Interviewer: A phenylalanine on a target helix lies among several nanobody side chains, so let's begin there. The target is a haloacid dehalogenase, or possibly one domain of it, from a Candidatus Bathyarchaeota archaeon.

Target: MNNALEKIIKSATEDLRDREEARDEALGRARRARMLSKQAIQYLHTYETEKASENLEEASKLLSEIIDYADGHRELLFFNQVEDARQEFAEASILFSIN

Starting nanobody: QVQLQESGGGLVQPGGSLRLSCAASGRIFRLLQSSWFRQAPGKEREFVATAFGDDTLTFYADSVQGRFTVSRDNAKNTVYLQMNSLKPEDTAVYYCAIIDRTSSGPVYQYWGQGTQVTVSS

Co-folded model of the target and the binder:
């Protein structure tokens, strides 16, 4: 009985740790993708299209990696920080398409 | 060097569907981004849809979300806009734009000449 309970508690503890690690990885990537997207918008305002392109390529890789981490942790896609990063990237991408 | 040719426009009844095509001639190094814009008479050109990289990161104007879908066929260097549940307010000239990224750094933007879409009873 005590061994069965210890097994359940250990499994639950490892699951919680895995969720925290996935969250931390996703939030770090979201913050960087948002920062890169903001910087790309500034580059577009100064007609530095190549630098904007570099930033957007890196931001897109980070956003795609968040999707990969969310395979098994789907709640990550609904965090405000992830949505903020996606929104900033969308704004930068739309500006990029008209420049 | 690269030229874009839109096609697939026409007259359609409300609720109908059209698929626009945007075929690139000439050499594309790497299709980094594709976009669709539209302009109705007397109005400013407005954003419709964009796809960055492959179709993994797509964004749509609120007015078309859920009705329009971008896609592409790399073998044909062609970008598509599938338009479903069309409404009279979708009537416009639709323009395709792409951004081509060379391996050495420069980015080139190309625009098509436009294709007319008319949604009318």
């Amino acid at each position: 009985m005590n061994n069965a309970l210890e097994k359940i508690i250990k499994s639950a503890t490892e699951d919680l740790r895995d969720r925290e690690e996935a969250r931390d990885e996703a939030l770090g990537r979201a913050r960087r993708a948002r920062m890169l997207s903001k910087q790309a918008i500034q580059y577009l305002h100064t007609y530095e299209t190549e630098k904007a392109s570099e930033n957007l390529e890196e931001a897109s890789k980070l956003l795609s990696e968040i999707i990969d981490y969310a395979d098994g942790h789907r709640e990550l896609l609904f965090f405000n920080q992830v949505e903020d990063a996606r929104q900033e990237f969308a704004e930068a991408s739309i500006l990029f398409s008209i420049n | 060097q690269v030229q874009l040719q839109e096609s697939g426009g026409g007259l359609v009844q409300p609720g109908g569907s059209l698929r626009l095509s945007c075929a690139a001639s000439g050499r594309i190094f790497r299709l980094l981004q594709s976009s669709w814009f539209r302009q109705a008479p007397g109005k400013e050109r407005e954003f419709v849809a964009t796809a960055f990289g492959d179709d993994t990161l797509t964004f749509y104007a609120d007015s078309v979300q859920g009705r329009f879908t971008v896609s592409r066929d790399n073998a044909k260097n062609t970008v598509y806009l599938q338009m479903n549940s069309l409404k009279p307010e979708d009537t416009a000239v639709y323009y395709c734009a792409i951004i081509d990224r060379t391996s050495s750094g420069p980015v080139y933007q190309y625009w098509g000449q436009g294709t007319q879409v008319t949604v009318s009873s």

Designer: That is target Phe96, touched by the binder's Leu32, Phe52 and Ile99, numbering each chain sequentially. The helical site also offers hydrophobic Phe89, several serines and acidic Glu57. Every structure and change in binding here is predicted, not measured.

Interviewer: What does Thr56→His do in the first trial?

Designer: It scores level with the starting design, which remains the current lead. This CDR2 threonine only grazes target Ser64, and histidine finds no steady partner.

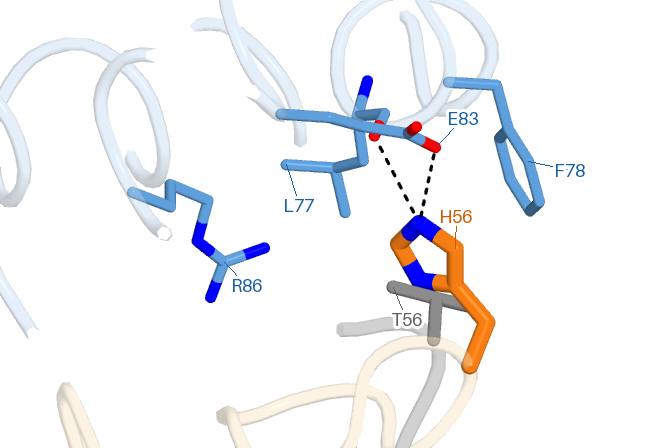
Thr56→His near target Glu83 and Arg86, with the old side chain gray, the new one orange and target residues blue. Dashes in these pictures mark polar contacts in a single prediction; the text follows the consensus of the predictions, so the two can differ.

Interviewer: And Gln109→Val, in CDR3?

Designer: It scores far below the current lead. Glutamine hydrogen-bonds to the backbone of target Ser97, while valine's nonpolar side chain only brushes that residue and Phe96. The lost bond probably matters, despite a new contact between binder Phe59 and target Arg86.

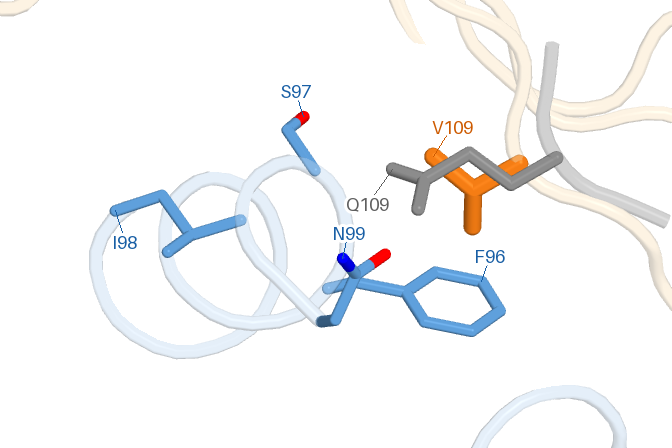
Gln109→Val beside target Phe96 and Ser97.

Interviewer: What about Phe52→Trp + Asp54→Asn + Ser103→Pro?

Designer: The score hardly moves, so none is kept. In CDR2, tryptophan preserves phenylalanine's packing against target Leu56, Glu57, Ser60, Phe89 and Phe96, and adds a hydrogen bond to Ser60. A larger ring apparently fits. Binder positions 54 and 103 have no steady contact before or after.

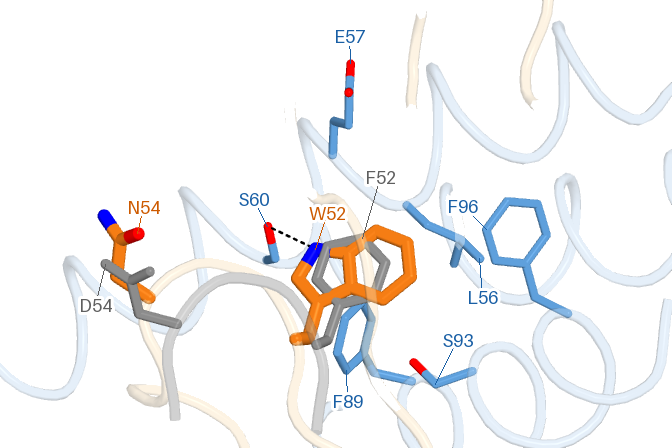
Phe52→Trp and Asp54→Asn, with target Ser60, Phe89 and Phe96.

Interviewer: How does Arg30→Gly + Ser35→Gly + Phe52→Asp fare?

Designer: We expect a much weaker binder, and no reliable pose emerges. In CDR1, Arg30 gives up its salt bridge to target Glu57, and Ser35 its faint touch on target Ser97. Aspartate also brings charge to a largely hydrophobic patch. The blame can't be divided.

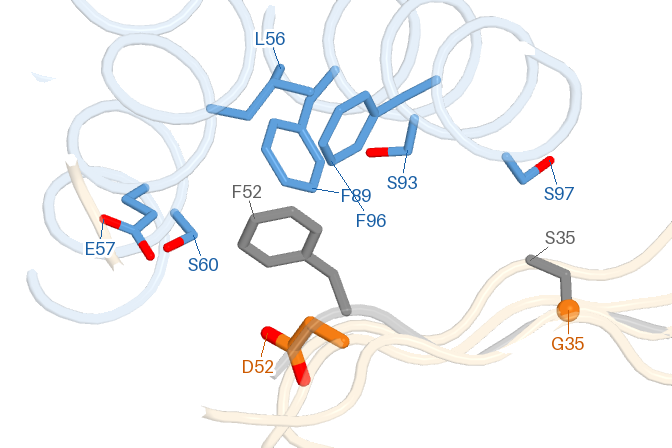
Phe52→Asp and Ser35→Gly, with target Phe89, Phe96 and Ser97.

Interviewer: Pro106→Tyr?

Designer: That scores about the same and isn't adopted. Either CDR3 residue just skims target Glu50. Binder Arg101 gains packing against target Glu57, and binder Val107 a backbone hydrogen bond to Glu50, without evident benefit.

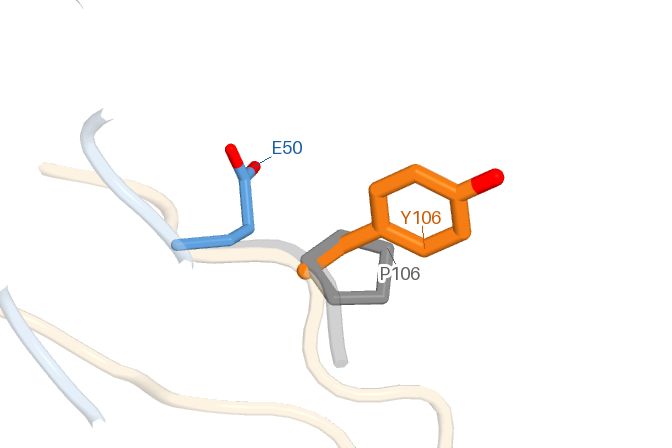
Pro106→Tyr near target Glu50.

Interviewer: And next door, Val107→Lys?

Designer: It falls far below the current lead. Valine rests against target Thr49 and Glu50. Lysine might seem a match for that glutamate, but it yields no dependable pose, suggesting that compact packing suits this spot better.

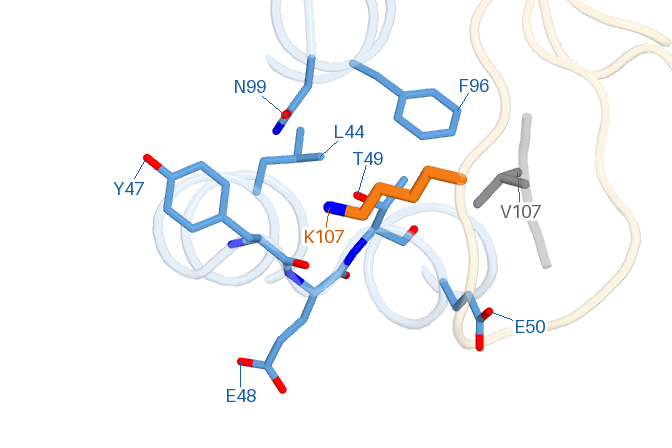
Val107→Lys near target Thr49, Glu50 and Phe96.

Interviewer: What happens with Thr50→Trp?

Designer: A far weaker binder is expected. This CDR2 threonine lightly touches target Ile94, and with tryptophan the complex can't be modelled confidently. There may be no room for the ring.

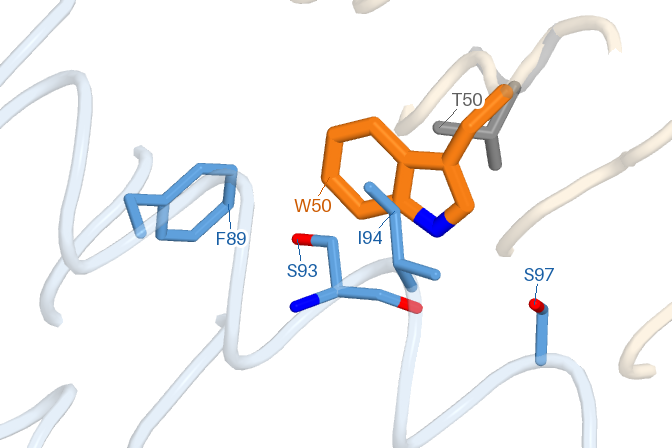
Thr50→Trp near target Ser93 and Ile94.

Interviewer: Leu57→Ile?

Designer: It scores far below the current lead. The CDR2 leucine lies against target Ser60, Leu63 and Phe89, and isoleucine retains only Phe89. They are equal in size, so branching closer to the backbone probably spoils the fit.

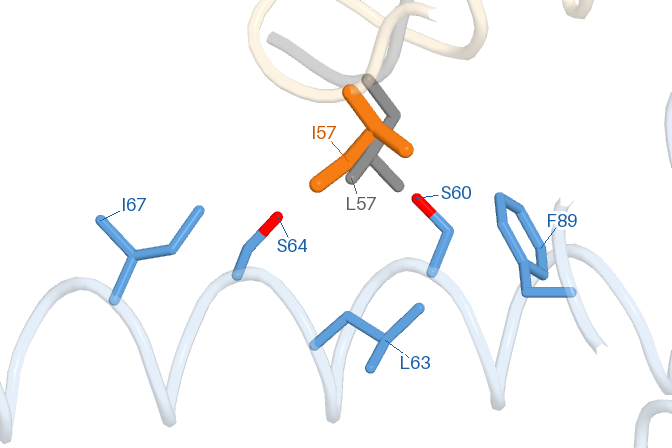
Leu57→Ile with target Ser60, Leu63 and Phe89.

Interviewer: Where does Ile99→Arg land?

Designer: Far below the current lead. This CDR3 isoleucine presses on target Phe96, and arginine leaves the pose uncertain. A long, charged side chain presumably can't reproduce that fit.

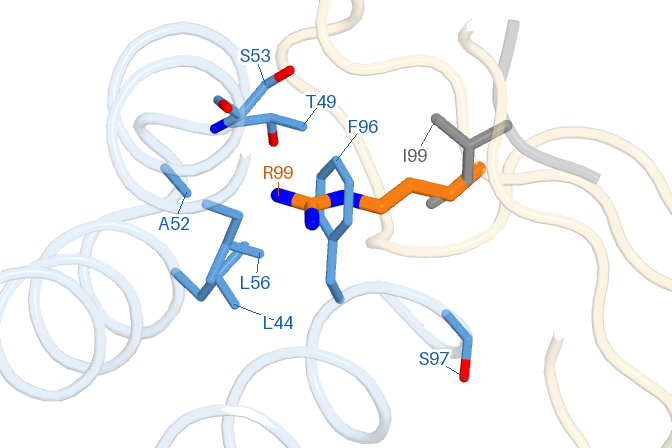
Ile99→Arg near target Leu56 and Phe96.

Interviewer: How about Thr56→Gly + Arg101→Lys + Gln109→His?

Designer: This scores above the starting design and becomes the current lead. Lysine keeps arginine's hydrogen bond to target Ser53 and salt bridge to Glu57, and also packs against Glu57. Histidine shifts the backbone hydrogen bond from target Ser97 to Phe96 and leans on target Asn99. Glycine loses the faint touch on target Ser64. The polar links survive with extra packing, but no single mutation can take the credit.

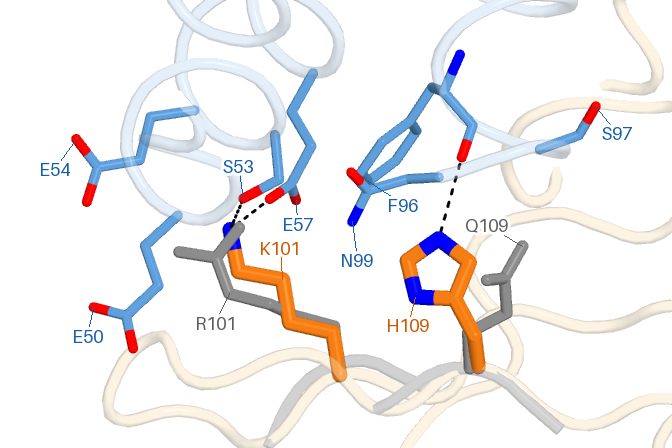
Arg101→Lys and Gln109→His, with target Ser53, Glu57, Phe96 and Asn99.

Interviewer: From there, Ile99→Leu?

Designer: It is expected to bind much more weakly. Isoleucine's packing on target Phe96 gives way to an unreliable pose. Since leucine is hydrophobic too, the position seems to require a particular shape.

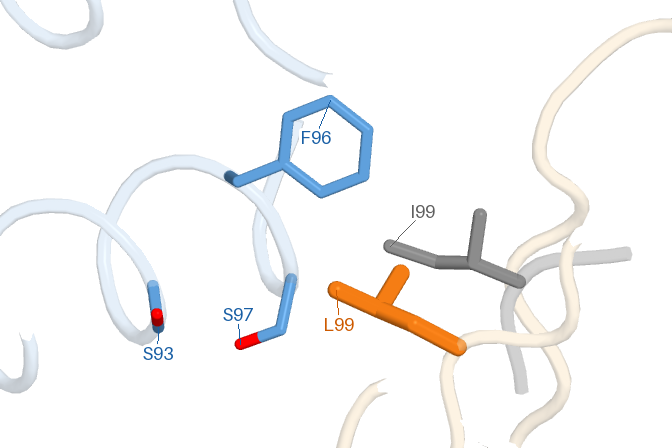
Ile99→Leu beside target Phe96.

Interviewer: What does Arg30→Ser do?

Designer: The score drops far below the current lead's, with no convincing pose. Serine is short and uncharged, so it can't replace the salt bridge to target Glu57. As a lone mutation, it points to that bridge being important.

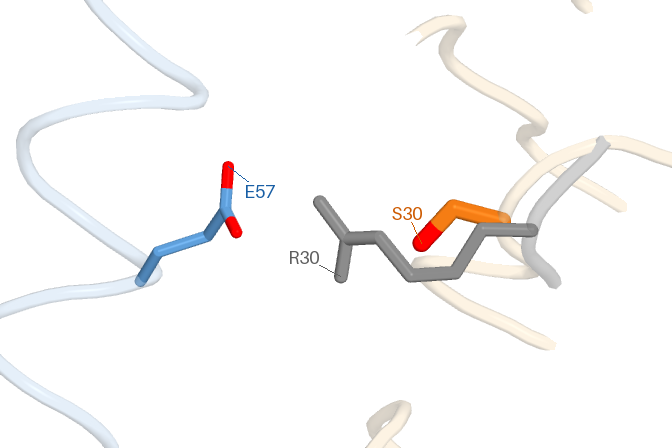
Arg30→Ser near target Glu57.

Interviewer: And Ile99→Pro + Lys101→Gln + Pro106→Tyr?

Designer: Expect a far weaker binder, again lacking a trustworthy pose. The isoleucine against target Phe96 is gone, as is the charge paired with target Glu57. Tyrosine alone made little difference earlier, so the other mutations are the likelier causes.

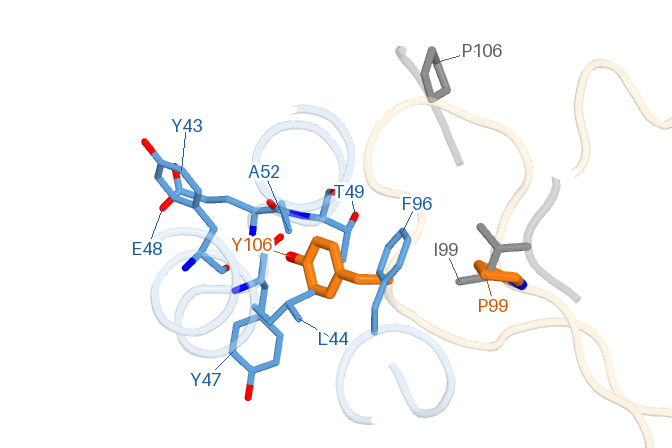
Pro106→Tyr and Ile99→Pro near target Tyr47, Thr49 and Phe96.

Interviewer: What of Arg30→Gly + Phe52→Trp + Lys101→Arg?

Designer: It scores far below the current lead, and its pose is unresolved. Binder Trp52 and Arg101 were both tolerated in earlier designs, so suspicion falls on losing Arg30's bridge to target Glu57.

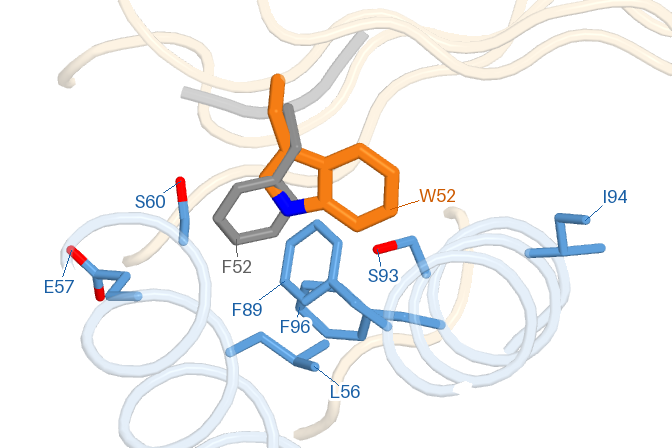
Phe52→Trp with target Leu56, Phe89 and Phe96.

Interviewer: Gln33→Leu + Phe52→Asn + Gly105→His?

Designer: A much weaker binder is predicted, with no settled pose. In CDR1, leucine can't make glutamine's hydrogen bond to the backbone of target Ser93. Asparagine removes the aromatic ring, and histidine adds bulk where glycine skims target Glu50 and Ser53. Any of these could contribute.

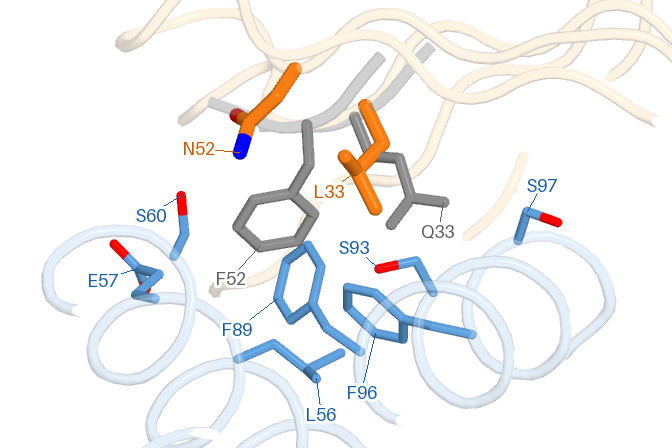
Phe52→Asn and Gln33→Leu, with target Phe89, Ser93 and Phe96.

Interviewer: And Phe52→Ala by itself?

Designer: That scores far below the current lead and gives no credible pose. A methyl group can't span target Leu56, Phe89 and Phe96, so the ring's broad packing appears central.

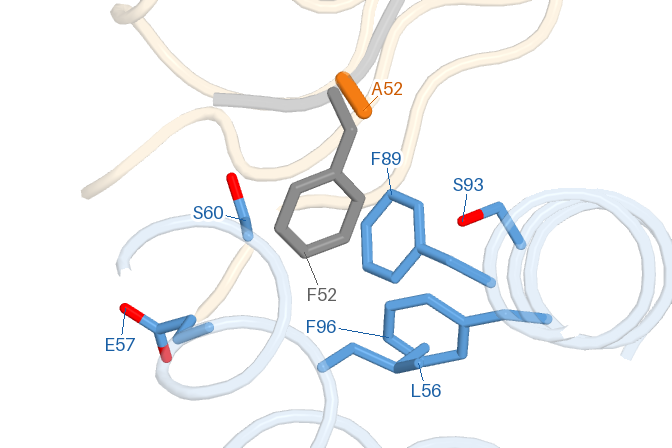
Phe52→Ala with target Leu56, Phe89 and Phe96.

Interviewer: What about Asp54→Asn alone?

Designer: It is expected to be a stronger binder and takes over as the current lead. The contacts don't explain why: neither CDR2 residue steadily touches the target, and binder Lys101 even loses its packing on target Glu57, though the salt bridge stays. Removing a negative charge might help, but the earlier combination containing this mutation showed no gain.

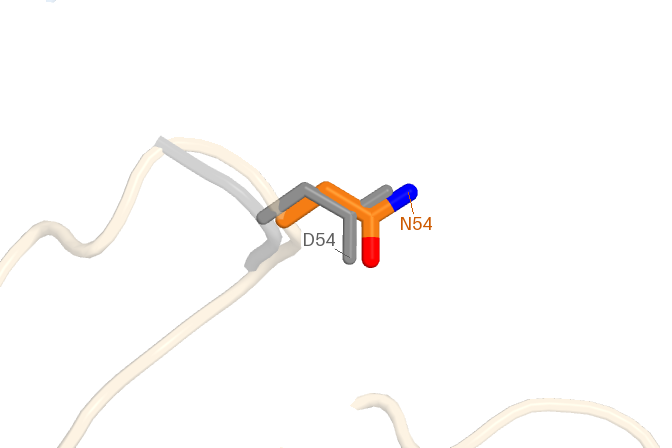
Asp54→Asn, with no target residue close enough to show.

Interviewer: How does Gln33→Tyr compare?

Designer: It scores far below the current lead. Glutamine packs on target Ser93 and bonds to its backbone. Tyrosine also packs on and hydrogen-bonds to Ser93, and reaches target Leu56 and Phe96. However, binder Phe52 loses target Phe96, and binder Phe59 loses target Arg86. The new ring may be displacing useful neighbors.

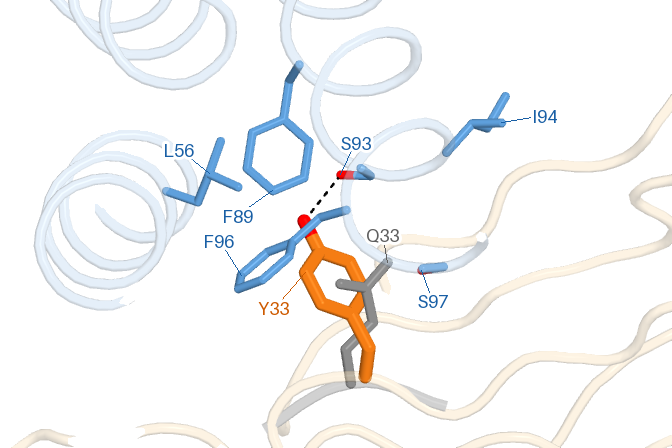
Gln33→Tyr with target Leu56, Ser93 and Phe96.

Interviewer: And Leu32→Val + Ser35→Asn + Phe52→Met?

Designer: We expect a far weaker binder. In CDR1, leucine's packing on target Glu57 and Phe96 dwindles to glancing contact, while asparagine, like serine, just brushes target Ser97. Methionine holds only target Ser60 and Phe89. Binder Lys101 loses its bond to target Ser53, and binder Phe59 leaves target Arg86. Binder Val107 and His109 gain packing on target Glu50 and Ser97 respectively, but that apparently can't offset the thinner core.

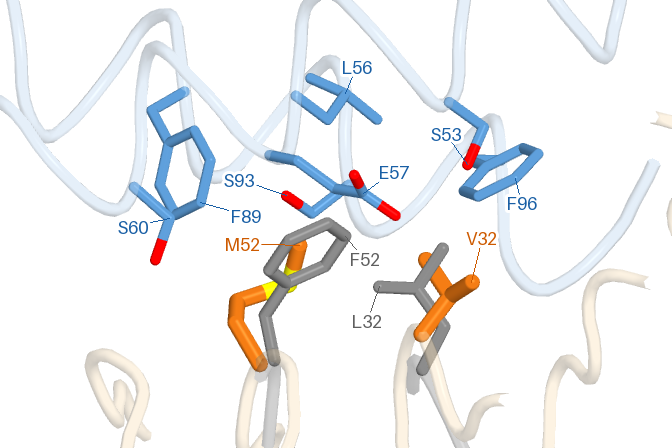
Phe52→Met and Leu32→Val, with target Glu57, Phe89 and Phe96.

Interviewer: Which design comes out best overall?

Designer: The one carrying Asp54→Asn + Thr56→Gly + Arg101→Lys + Gln109→His. It scores above the start, and its predicted interface is moderately confident.

Final nanobody: QVQLQESGGGLVQPGGSLRLSCAASGRIFRLLQSSWFRQAPGKEREFVATAFGNDGLTFYADSVQGRFTVSRDNAKNTVYLQMNSLKPEDTAVYYCAIIDKTSSGPVYHYWGQGTQVTVSS

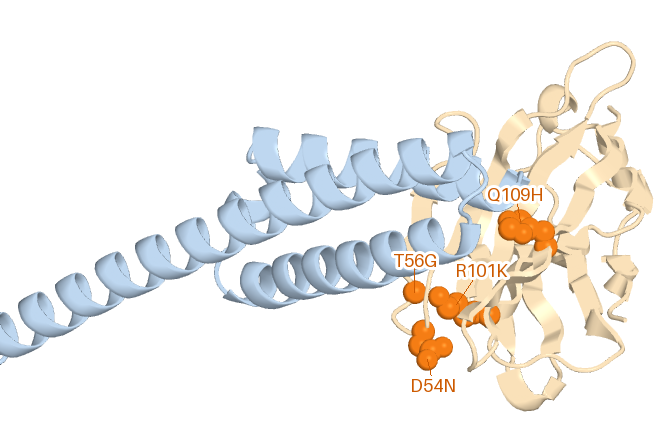
The final complex, with the target pale blue, the binder pale orange and side chains that differ from the start as orange spheres.

Interviewer: So what does this target want from a binder?

Designer: The predictions favor closely fitted hydrophobic side chains around target Phe89 and Phe96: an aromatic ring at binder position 52, leucine at 57 and isoleucine at 99, with compact Val107 nearby. Binder Leu32, Phe37, Phe47, Phe59 and Trp111 add packing, though none was changed alone.

Around that core, they favor positive charge facing target Glu57, from Arg30 and from lysine or arginine at binder position 101. Hydrogen bonds to the target backbone come from Gln33 and from histidine or glutamine at binder position 109. Binder positions 54, 56 and 106 look more flexible.

They argue against large rings at binder positions 33 and 50, charge in place of Ile99 or Val107, and removing Arg30 or the ring at 52. Even swapping leucine and isoleucine at binder positions 57 or 99 is predicted to weaken binding sharply.